Side-chain replacements in a minibinder against a Sulfurovum FliN-like protein

A leucine on an exposed strand edge marked the centre of the target site, offering both a nonpolar side chain and backbone groups available for hydrogen bonding. Around it lay other aliphatic residues and a loop carrying adjacent aspartates. The target was the flagellar motor switch protein FliN-like C-terminal domain-containing protein from Sulfurovum, and the binder was a 65-residue minibinder. All structures and binding outcomes described here were predicted by computation, and none was measured in an assay.

Target sequence: MKAENQALRLERLMQKHQCHPEYEVCFPPVSVKKSALKKLTAGDLLLLGLEHMELQLLSKEDGCAKAVLSSYDKGMTIRITEHLKSPVKHVDSKKYKNLLISLGKLNSRVLEIGHTVETMQIDPEKVLLYAEEKLLAKGRLVTVDDEIAVEIKEVKEI

Starting binder sequence: SPAEIRKVEIGGKTWYAASYRDYIFMISEEGEAKIIDKKDNIEVKNIKDEDVEFFLELAKEILGN

The predicted pose of the binder on its target:
Amino acid sequence: MKAENQALRLERLMQKHQCHPEYEVCFPPVSVKKSALKKLTAGDLLLLGLEHMELQLLSKEDGCAKAVLSSYDKGMTIRITEHLKSPVKHVDSKKYKNLLISLGKLNSRVLEIGHTVETMQIDPEKVLLYAEEKLLAKGRLVTVDDEIAVEIKEVKEI
Amino acid sequence: SPAEIRKVEIGGKTWYAASYRDYIFMISEEGEAKIIDKKDNIEVKNIKDEDVEFFLELAKEILGN
């Protein structure tokens, strides 16, 4: 009797998750010199190597997409531009560490090319930088000489 | 002029930015300087002596001094 009710609860939870899948909204991986990362402090600028807000939407279970971000009167608009078989990844080297730069999470049922999502979940003032899945720093997006960059606001202790 | 100067707002301050080769050079209205290495994607903290003289000349040009 109780096991049947638990199964129904689980089914409902699974249906809710299927209706609102969650994606991590990230920039393509950025390679940064390891020696410079050791000296990272608040106020430092990190270049993303992008002139436009080109993003990847990542899910642990559902695959990947590319998107573009633009601002709108009430928030952000994300437009799906391409499906990916896997996320774009770079391998660390002797001198360089690859960072994952996240703008946060997005819930969306639709990941079709050309589909747009309006969201308030993405905030360019709240950027998270990860190395090897560990939070390294927090920052905000800025534009420097027509390039997208992150201004570091807080560095996490190692 | 080899450098196009752009105005940038960062941290509530106005900066003037110019690209030169593998660097972005920034100077604030208060005279603070930042140099970003475009090959390494990050701000440079230690500058070679030969590069210092170059960036000082660039700063004079930007500030009109």

In the starting model, binder Ile10, Ile24, Met26 and Ile36 covered a nonpolar patch formed by that leucine, target Leu45, and by target Leu47, Val142 and Val144. On the binder's fifth strand, Asn41 and Glu43 paired with the backbone of target Leu47 and Leu45, while Ile42 rested against target Val32 and Ala36. Binder Arg6 formed salt bridges with the target's loop aspartates, Asp145 and Asp146. Each step below introduced replacements into the running best binder and was judged against it.

Step 1. The expectation from modelling was that p.Gly11Ser left binding about unchanged. The binder's loop glycine had only grazed target Arg140 and Glu151, whereas serine, with its hydroxyl, hydrogen-bonded to target Glu151 and Lys153. Elsewhere, binder Lys45 lost its hydrogen bonds to target Thr41 and the Lys39 backbone, which may have offset the gain. The starting design remained the running best.

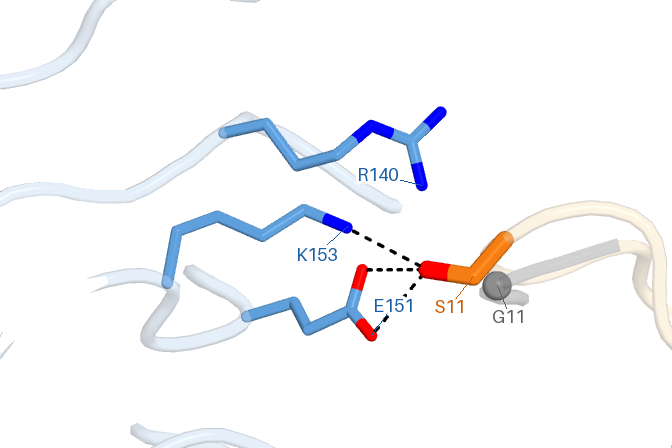
Close-up of p.Gly11Ser, with the old residue in gray, the new side chain in orange and target Arg140, Glu151 and Lys153 in blue. Here and below, any dashes link polar atoms that lie close in one sampled model; the text counts only contacts that most of the models share.

Step 2. The p.Lys34Gln/p.Asn41Asp/p.Ile42Val variant, built from the running best, was predicted to be much the weaker binder and was discarded. It could not be placed reliably on the target, so only the earlier contacts offered clues. Binder Lys34 had hydrogen-bonded to the backbone of target Gly43, and binder Asn41 had lain against target Val30 and Leu47. Aspartate may have been poorly tolerated there, and valine would reach less far toward target Val32 and Ala36, but the effects were not separable.

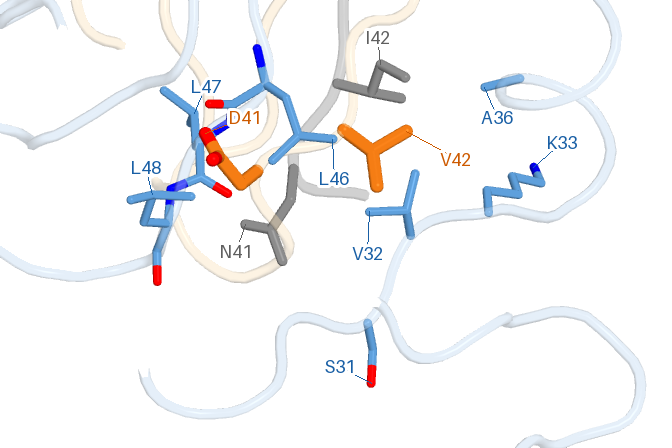
The p.Asn41Asp/p.Ile42Val replacements, superimposed on the earlier design's pose, near target Ser31, Val32, Ala36 and Leu47.

Step 3. Carrying p.Ile36Val/p.Lys45Leu/p.Asn46Glu, the binder was expected to attach far less firmly, and the variant was not kept. No dependable complex emerged. Valine shortened a fourth-strand side chain that had covered target Leu45 and Leu47, and leucine could not reproduce the loop lysine's salt bridge to target Asp44. Binder Asn46 had only brushed target Lys39. Any of these changes could have contributed.

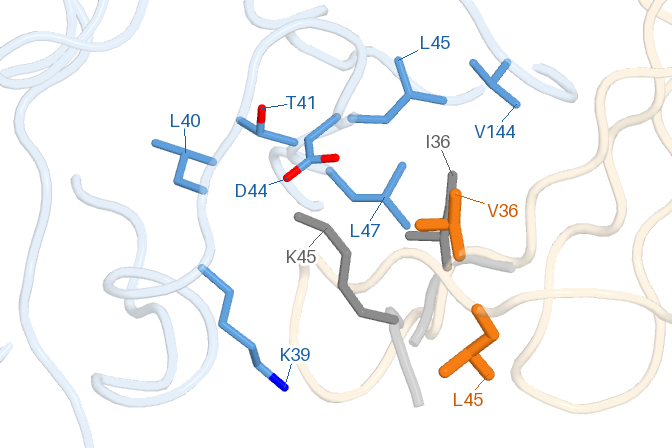
The p.Ile36Val/p.Lys45Leu replacements with target Lys39, Thr41, Asp44, Leu45 and Leu47.

Step 4. The model suggested that p.Ile10Leu/p.Ala17Thr/p.Ile42Leu left affinity higher than before, and this variant became the running best. Binder Leu42 retained target Val32 and Ala36 and also reached Leu46, plausibly because leucine branches farther from the backbone than isoleucine. On the second strand, Thr17 touched and hydrogen-bonded to target Asp145, where alanine had made no lasting contact. On the first, Leu10 kept target Leu45 and Val142 but left Glu151. Binder Glu43 and Lys45 lost hydrogen bonds to the target backbone, and no single replacement could be credited with the net gain.

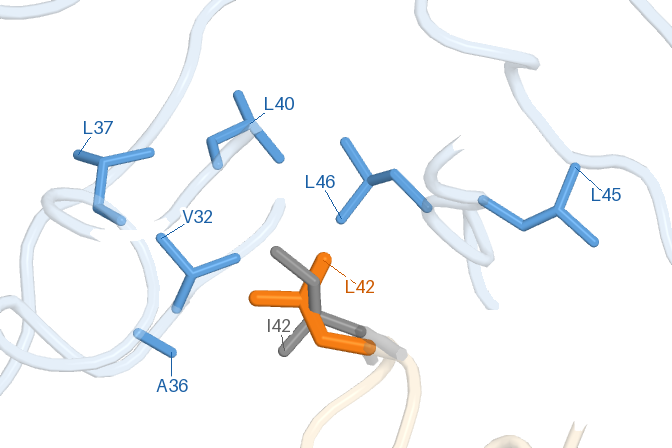
The p.Ile42Leu replacement among target Val32, Ala36, Leu37, Leu40, Leu45 and Leu46.

Step 5. The p.Leu42Arg variant looked, in the prediction, like a far worse binder than the running best. Arginine still touched target Ala36 but gave up Val32 and Leu46. Nearby contacts also disappeared, including the salt bridge from binder Lys38 to target Glu147. A charged group was probably ill suited to this aliphatic recess, which offered little to make up for lost water. Leucine was retained.

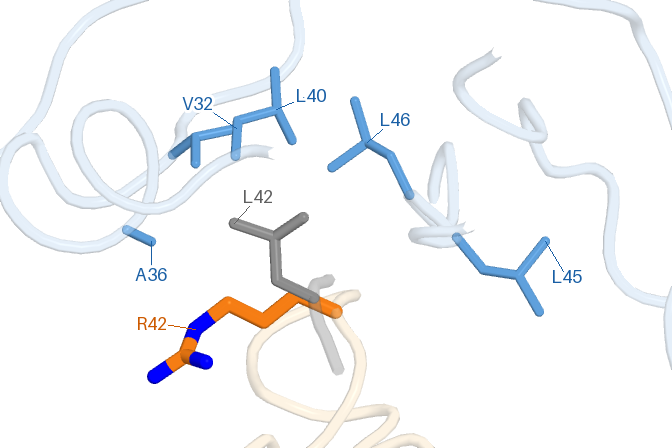
The p.Leu42Arg replacement beside target Val32, Ala36, Leu40, Leu45 and Leu46.

Step 6. The computed expectation was that p.Arg6Ala greatly weakened binding. The first-strand arginine had lain against target Asp145 and Asp146 and paired its positive charge with their carboxylates. Alanine had neither the reach nor the charge, and the variant's position on the target was uncertain. Because this replacement came alone, it pointed to binder Arg6 as an anchor, and the arginine stayed.

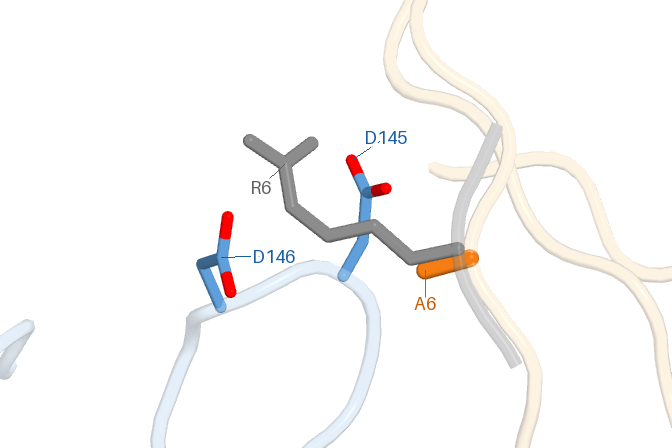
The p.Arg6Ala replacement opposite target Asp145 and Asp146.

Step 7. Built from the running best, the p.Asn41Lys variant was modelled as the stronger binder and was carried forward. Like asparagine, the lysine rested on target Val30 and Leu47 and paired with the Leu47 backbone. Its long methylene chain may suit those nonpolar neighbours while leaving the charge in solvent, but the unchanged contacts did not explain the gain.

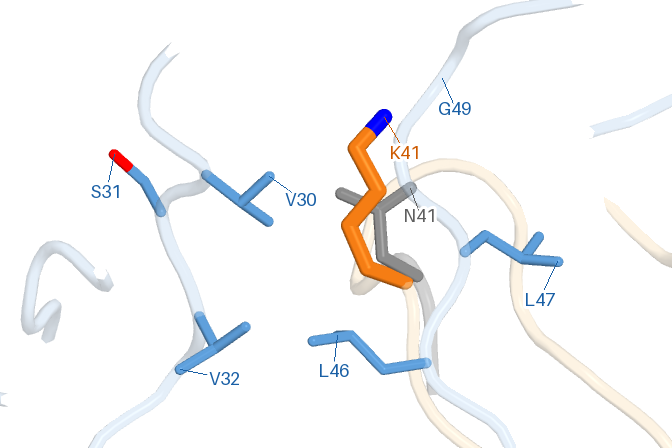
The p.Asn41Lys replacement alongside target Val30, Ser31, Val32 and Leu47.

Step 8. With p.Glu43Thr/p.Lys45Leu, the binder was predicted to hold the target much less firmly, so the running best stood. The model gave no trustworthy arrangement of the chains. Threonine removed a negative charge close to target Asp44, which would ordinarily help, but leucine removed the salt bridge to that same aspartate. Step 3 had also included p.Lys45Leu, making it the likelier culprit, although it was not isolated.

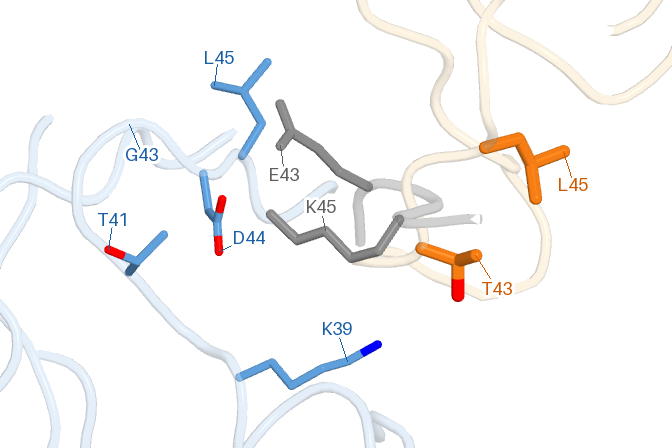
The p.Glu43Thr/p.Lys45Leu replacements near target Lys39, Thr41, Gly43, Asp44 and Leu45.

Step 9. The model indicated that p.Ser19His/p.Asp40Gln left affinity far lower than before, and neither replacement was adopted. Binder Gln40, in a loop, touched target Lys33 but lacked the aspartate's salt bridge to it. On the second strand, His19 still hydrogen-bonded to target Asp145 and now pressed against it, while binder Arg6 lost its salt bridge and Ile24 its contact with that residue. Crowding by the histidine ring, the lost charge at binder position 40, or both may have been responsible.

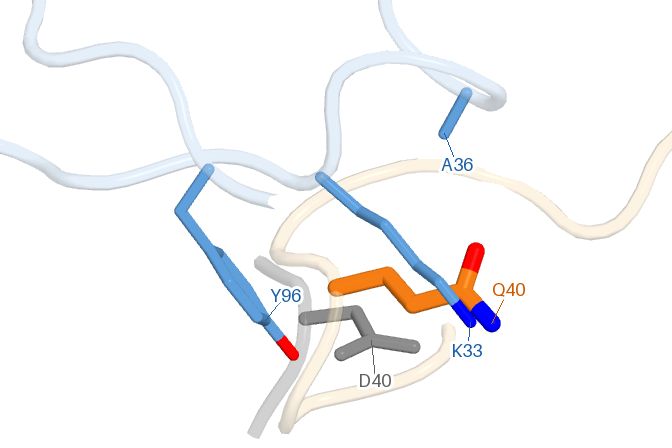
The p.Asp40Gln replacement with target Lys33, Ala36 and Tyr96.

Step 10. The p.Met26Leu/p.Glu43Thr variant appeared in the model to be a better binder than the running best, and took its place. Binder Thr43 stayed against target Asp44 without glutamate's repelling charge, and it restored the hydrogen bonds to the target Leu45 backbone lost in step 4. On the third strand, Leu26 covered target Leu45 and Val144 as methionine had. Binder Val8 gained contact with target Val142, while binder Thr17 left target Asp145 and binder Lys38 lost its salt bridge to target Glu147. Charge relief and better strand pairing offered a plausible explanation, though Leu26 may also have contributed.

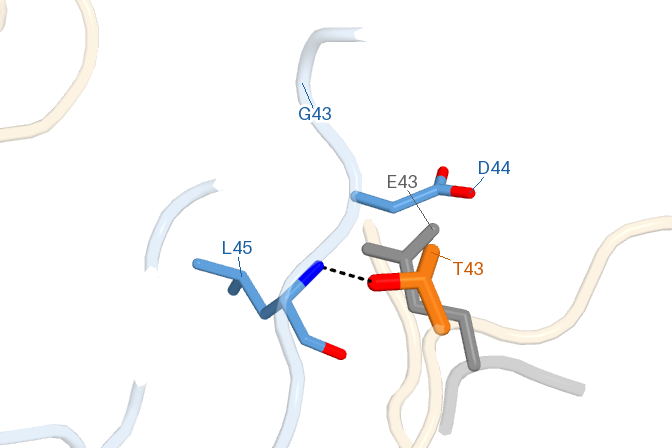
The p.Glu43Thr replacement next to target Gly43, Asp44 and Leu45.

Step 11. The prediction was that p.Gly11Ser/p.Leu58Phe strengthened binding, and both replacements were kept. Binder Ser11 preserved glycine's backbone hydrogen bond to target Glu151 and added side-chain bonds to Glu151 and Lys153. Position 58, in the binder's helix, had no sustained target contact before or after. Binder Ser19 lost its hydrogen bond to target Asp145, and binder Lys45 its salt bridge to target Asp44. Serine alone had been neutral in step 1, so the gain may have depended on the intervening replacements or on an indirect effect of phenylalanine.

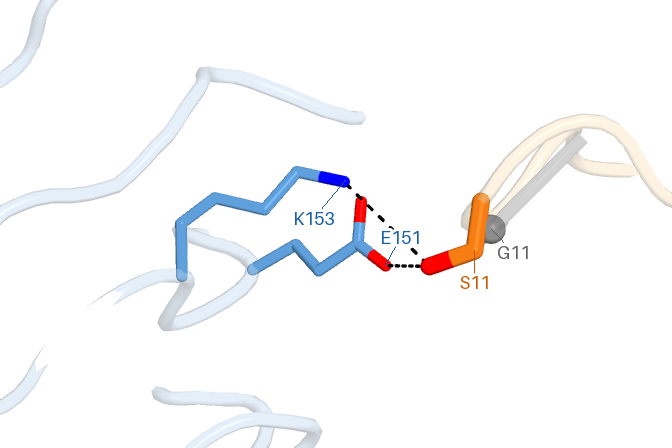
The p.Gly11Ser replacement facing target Glu151 and Lys153.

Step 12. The p.Leu42Ala variant, derived from the running best, was computed to be the weaker binder and was set aside. Alanine only skimmed the target Val32, Ala36 and Leu46 side chains that leucine had rested against. Hydrogen bonds gained from binder Ser19 to target Asp145 and from binder Asp40 to target Tyr96 evidently did not compensate. The decline was smaller than with arginine in step 5, suggesting that underfilling the recess cost less than placing a bulky charged residue there.

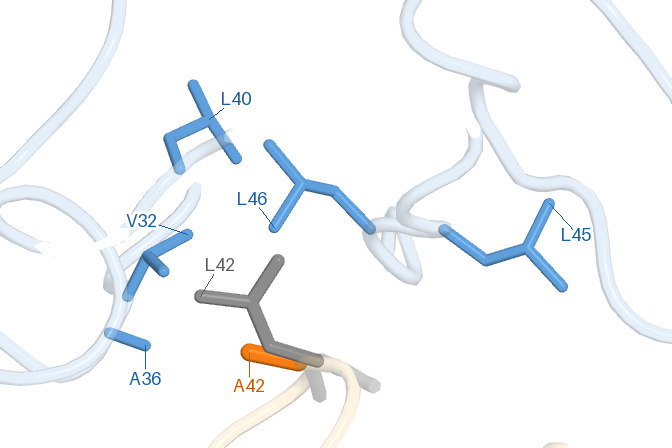
The p.Leu42Ala replacement amid target Val32, Ala36, Leu40, Leu45 and Leu46.

Step 13. Bearing p.Glu9Gln/p.Leu10Trp/p.Thr43Asp, the binder was expected to attach far less firmly, and the running best was unchanged. No reliable binding geometry was found. Tryptophan may have been too large for leucine's place against target Leu45, Val142 and Glu151, and aspartate would return a negative charge to the vicinity of target Asp44. Binder Glu9 had bonded to target Arg140 through its backbone, which glutamine could in principle also do.

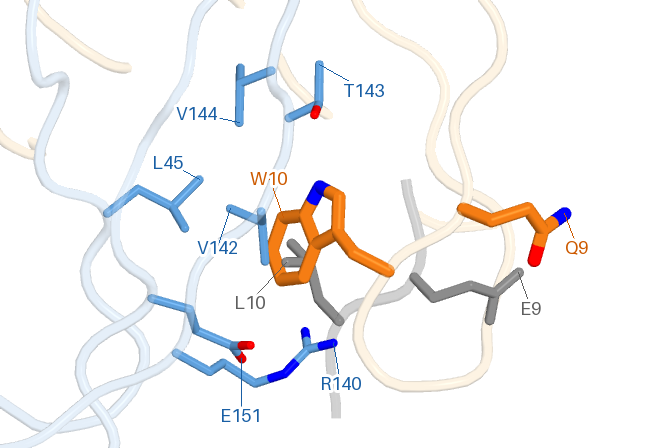
The p.Glu9Gln/p.Leu10Trp replacements with target Leu45, Arg140, Val142 and Glu151.

Step 14. According to the model, p.Arg6Tyr/p.Leu10Tyr/p.Lys41Ile left affinity much lower than before, and the variant was dropped. Its placement was too uncertain for contacts to be read. Tyrosine at binder position 6 could not form salt bridges with target Asp145 and Asp146, a loss consistent with step 6. A bulky ring at binder position 10 and a branched side chain beside target Leu47 might have added to the penalty.

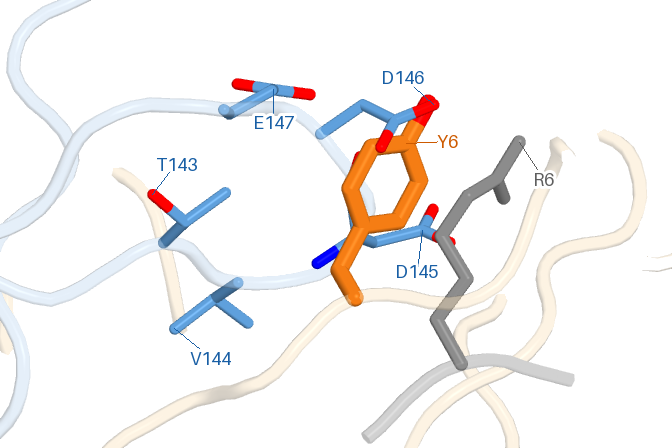
The p.Arg6Tyr replacement, overlaid on the earlier design's pose, near target Val144, Asp145, Asp146 and Glu147.

Step 15. In the calculation, p.Leu10Asn/p.Ser11Asp looked like a far worse binder than the running best and was not retained. The polar Asn10 kept contact with target Val142 but no longer met Leu45 or Glu151. Binder Asp11 lost serine's hydrogen bonds and set a carboxylate close to target Glu151, and binder Arg6 lost its close packing with target Asp146. Reduced nonpolar burial and charge repulsion were both plausible causes.

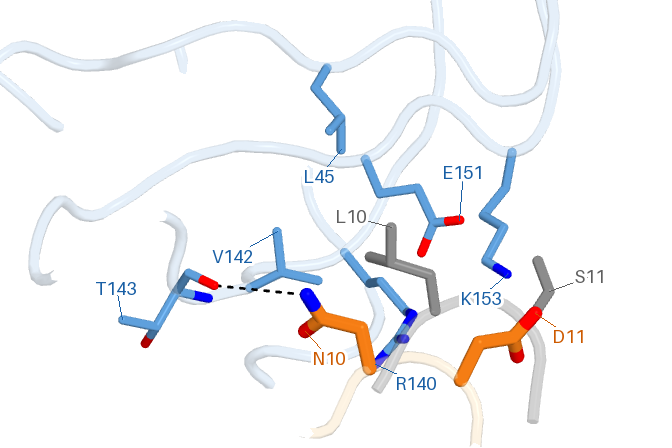
The p.Leu10Asn/p.Ser11Asp replacements beside target Leu45, Val142, Glu151 and Lys153.

Step 16. The expectation was that p.Ala18Tyr/p.Lys34His weakened binding, and the running best was kept. On the fourth strand, His34 leaned on target Leu45 but did not make lysine's hydrogen bond to the target Gly43 backbone, perhaps for lack of reach. On the second, Tyr18 found no stable target partner, where alanine had lightly touched target Asp145, so any effect of it was probably indirect. The decline came even though binder Lys45 recovered its salt bridge to target Asp44.

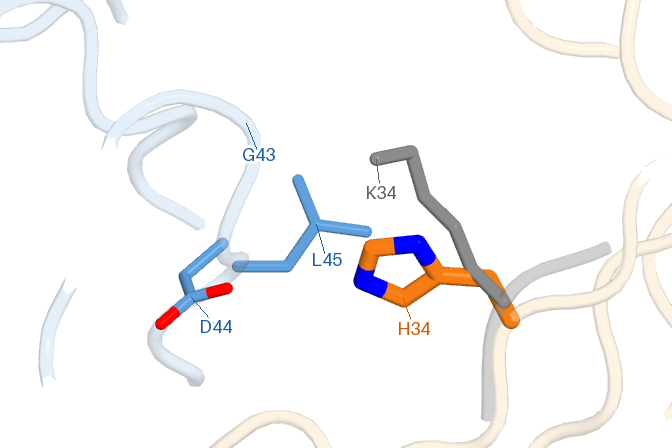
The p.Lys34His replacement near target Gly43, Asp44 and Leu45.

Step 17. The p.Ile36Trp/p.Lys41Val variant was made from the running best and predicted to be by far the weaker of the two. It yielded no credible complex and went no further. Binder Ile36 had fitted against target Leu45 and Leu47, where an indole ring might force the chains apart. Valine also removed the length and charge of binder Lys41, which had been favored in step 7.

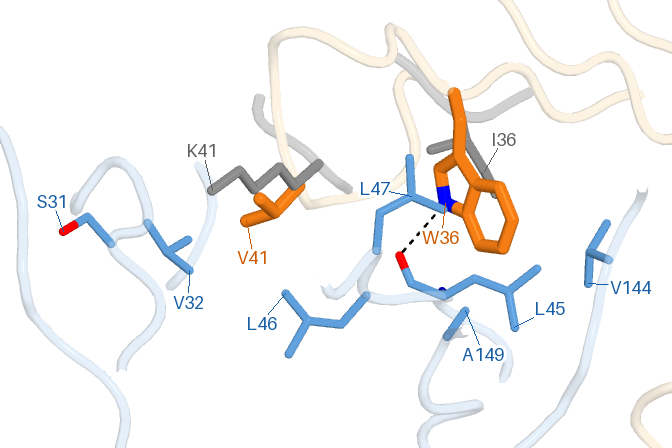
The p.Ile36Trp/p.Lys41Val replacements with target Ser31, Val32, Leu45, Leu47 and Val144.

Step 18. Carrying p.Lys38Leu/p.Asp40Ile/p.Leu42Pro, the binder was modelled as attaching much less firmly, and the variant was rejected. Its bound orientation remained unresolved. Binder Lys38, in a loop, had made only marginal contact with target Leu47, but isoleucine at position 40 removed the charge that paired with target Lys33. Proline, with its constrained backbone and missing amide hydrogen, could also have distorted the fifth strand and given up leucine's fit against target Val32, Ala36 and Leu46.

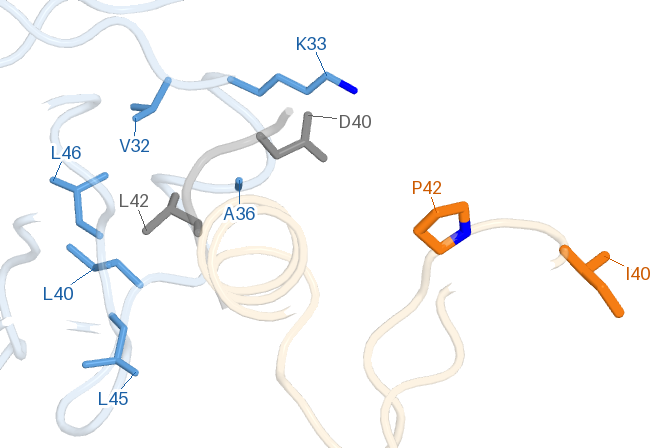
The p.Asp40Ile/p.Leu42Pro replacements, placed on the earlier design's pose, with target Val32, Lys33, Ala36 and Leu46.

The best design overall was the one from step 11, which carried p.Ile10Leu/p.Gly11Ser/p.Ala17Thr/p.Met26Leu/p.Asn41Lys/p.Ile42Leu/p.Glu43Thr/p.Leu58Phe. It was predicted to bind far better than the starting design, and its interface was modelled with confidence.

Final binder sequence: SPAEIRKVELSGKTWYTASYRDYIFLISEEGEAKIIDKKDKLTVKNIKDEDVEFFLEFAKEILGN

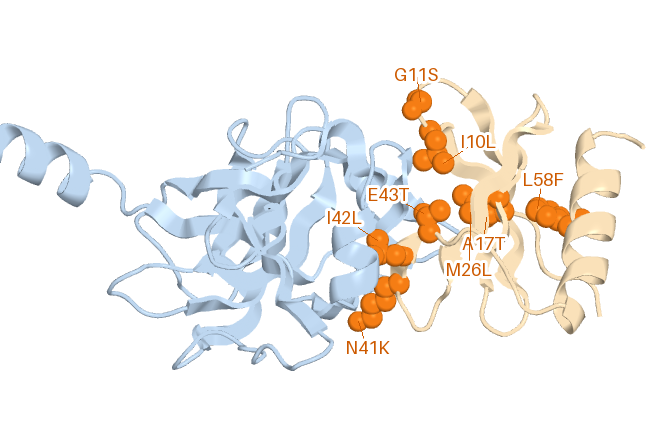
The whole final complex, with the target in pale blue, the binder in pale orange and the side chains that differ from the start as orange spheres.

Taken together, the predictions favored a binder that paired its fifth strand with the backbone of target Leu45 and Leu47 and covered the nearby nonpolar surface with medium-sized aliphatic side chains. Binder Leu10, Ile24, Leu26 and Ile36, assisted by Val8, supplied that cover, while Leu42 fitted against target Val32, Ala36 and Leu46. Single replacements gave the clearest support to leucine at binder position 42, lysine over asparagine at 41, and arginine at 6 opposite target Asp145 and Asp146. Combined replacements lent more tentative support to a neutral Thr43 beside target Asp44, a small hydrogen-bonding Ser11 at target Glu151 and Lys153, Asp40 opposite target Lys33, and Lys34 reaching the target Gly43 backbone.

The predictions disfavored removing binder Arg6 or putting a charged or very small residue at position 42. On the weaker evidence of combined replacements, they also disfavored acidic residues at binder positions 11, 41 and 43, large aromatics at 10 and 36, asparagine at 10, histidine at 19, valine or isoleucine at 41, leucine at 45, and proline in the pairing strand.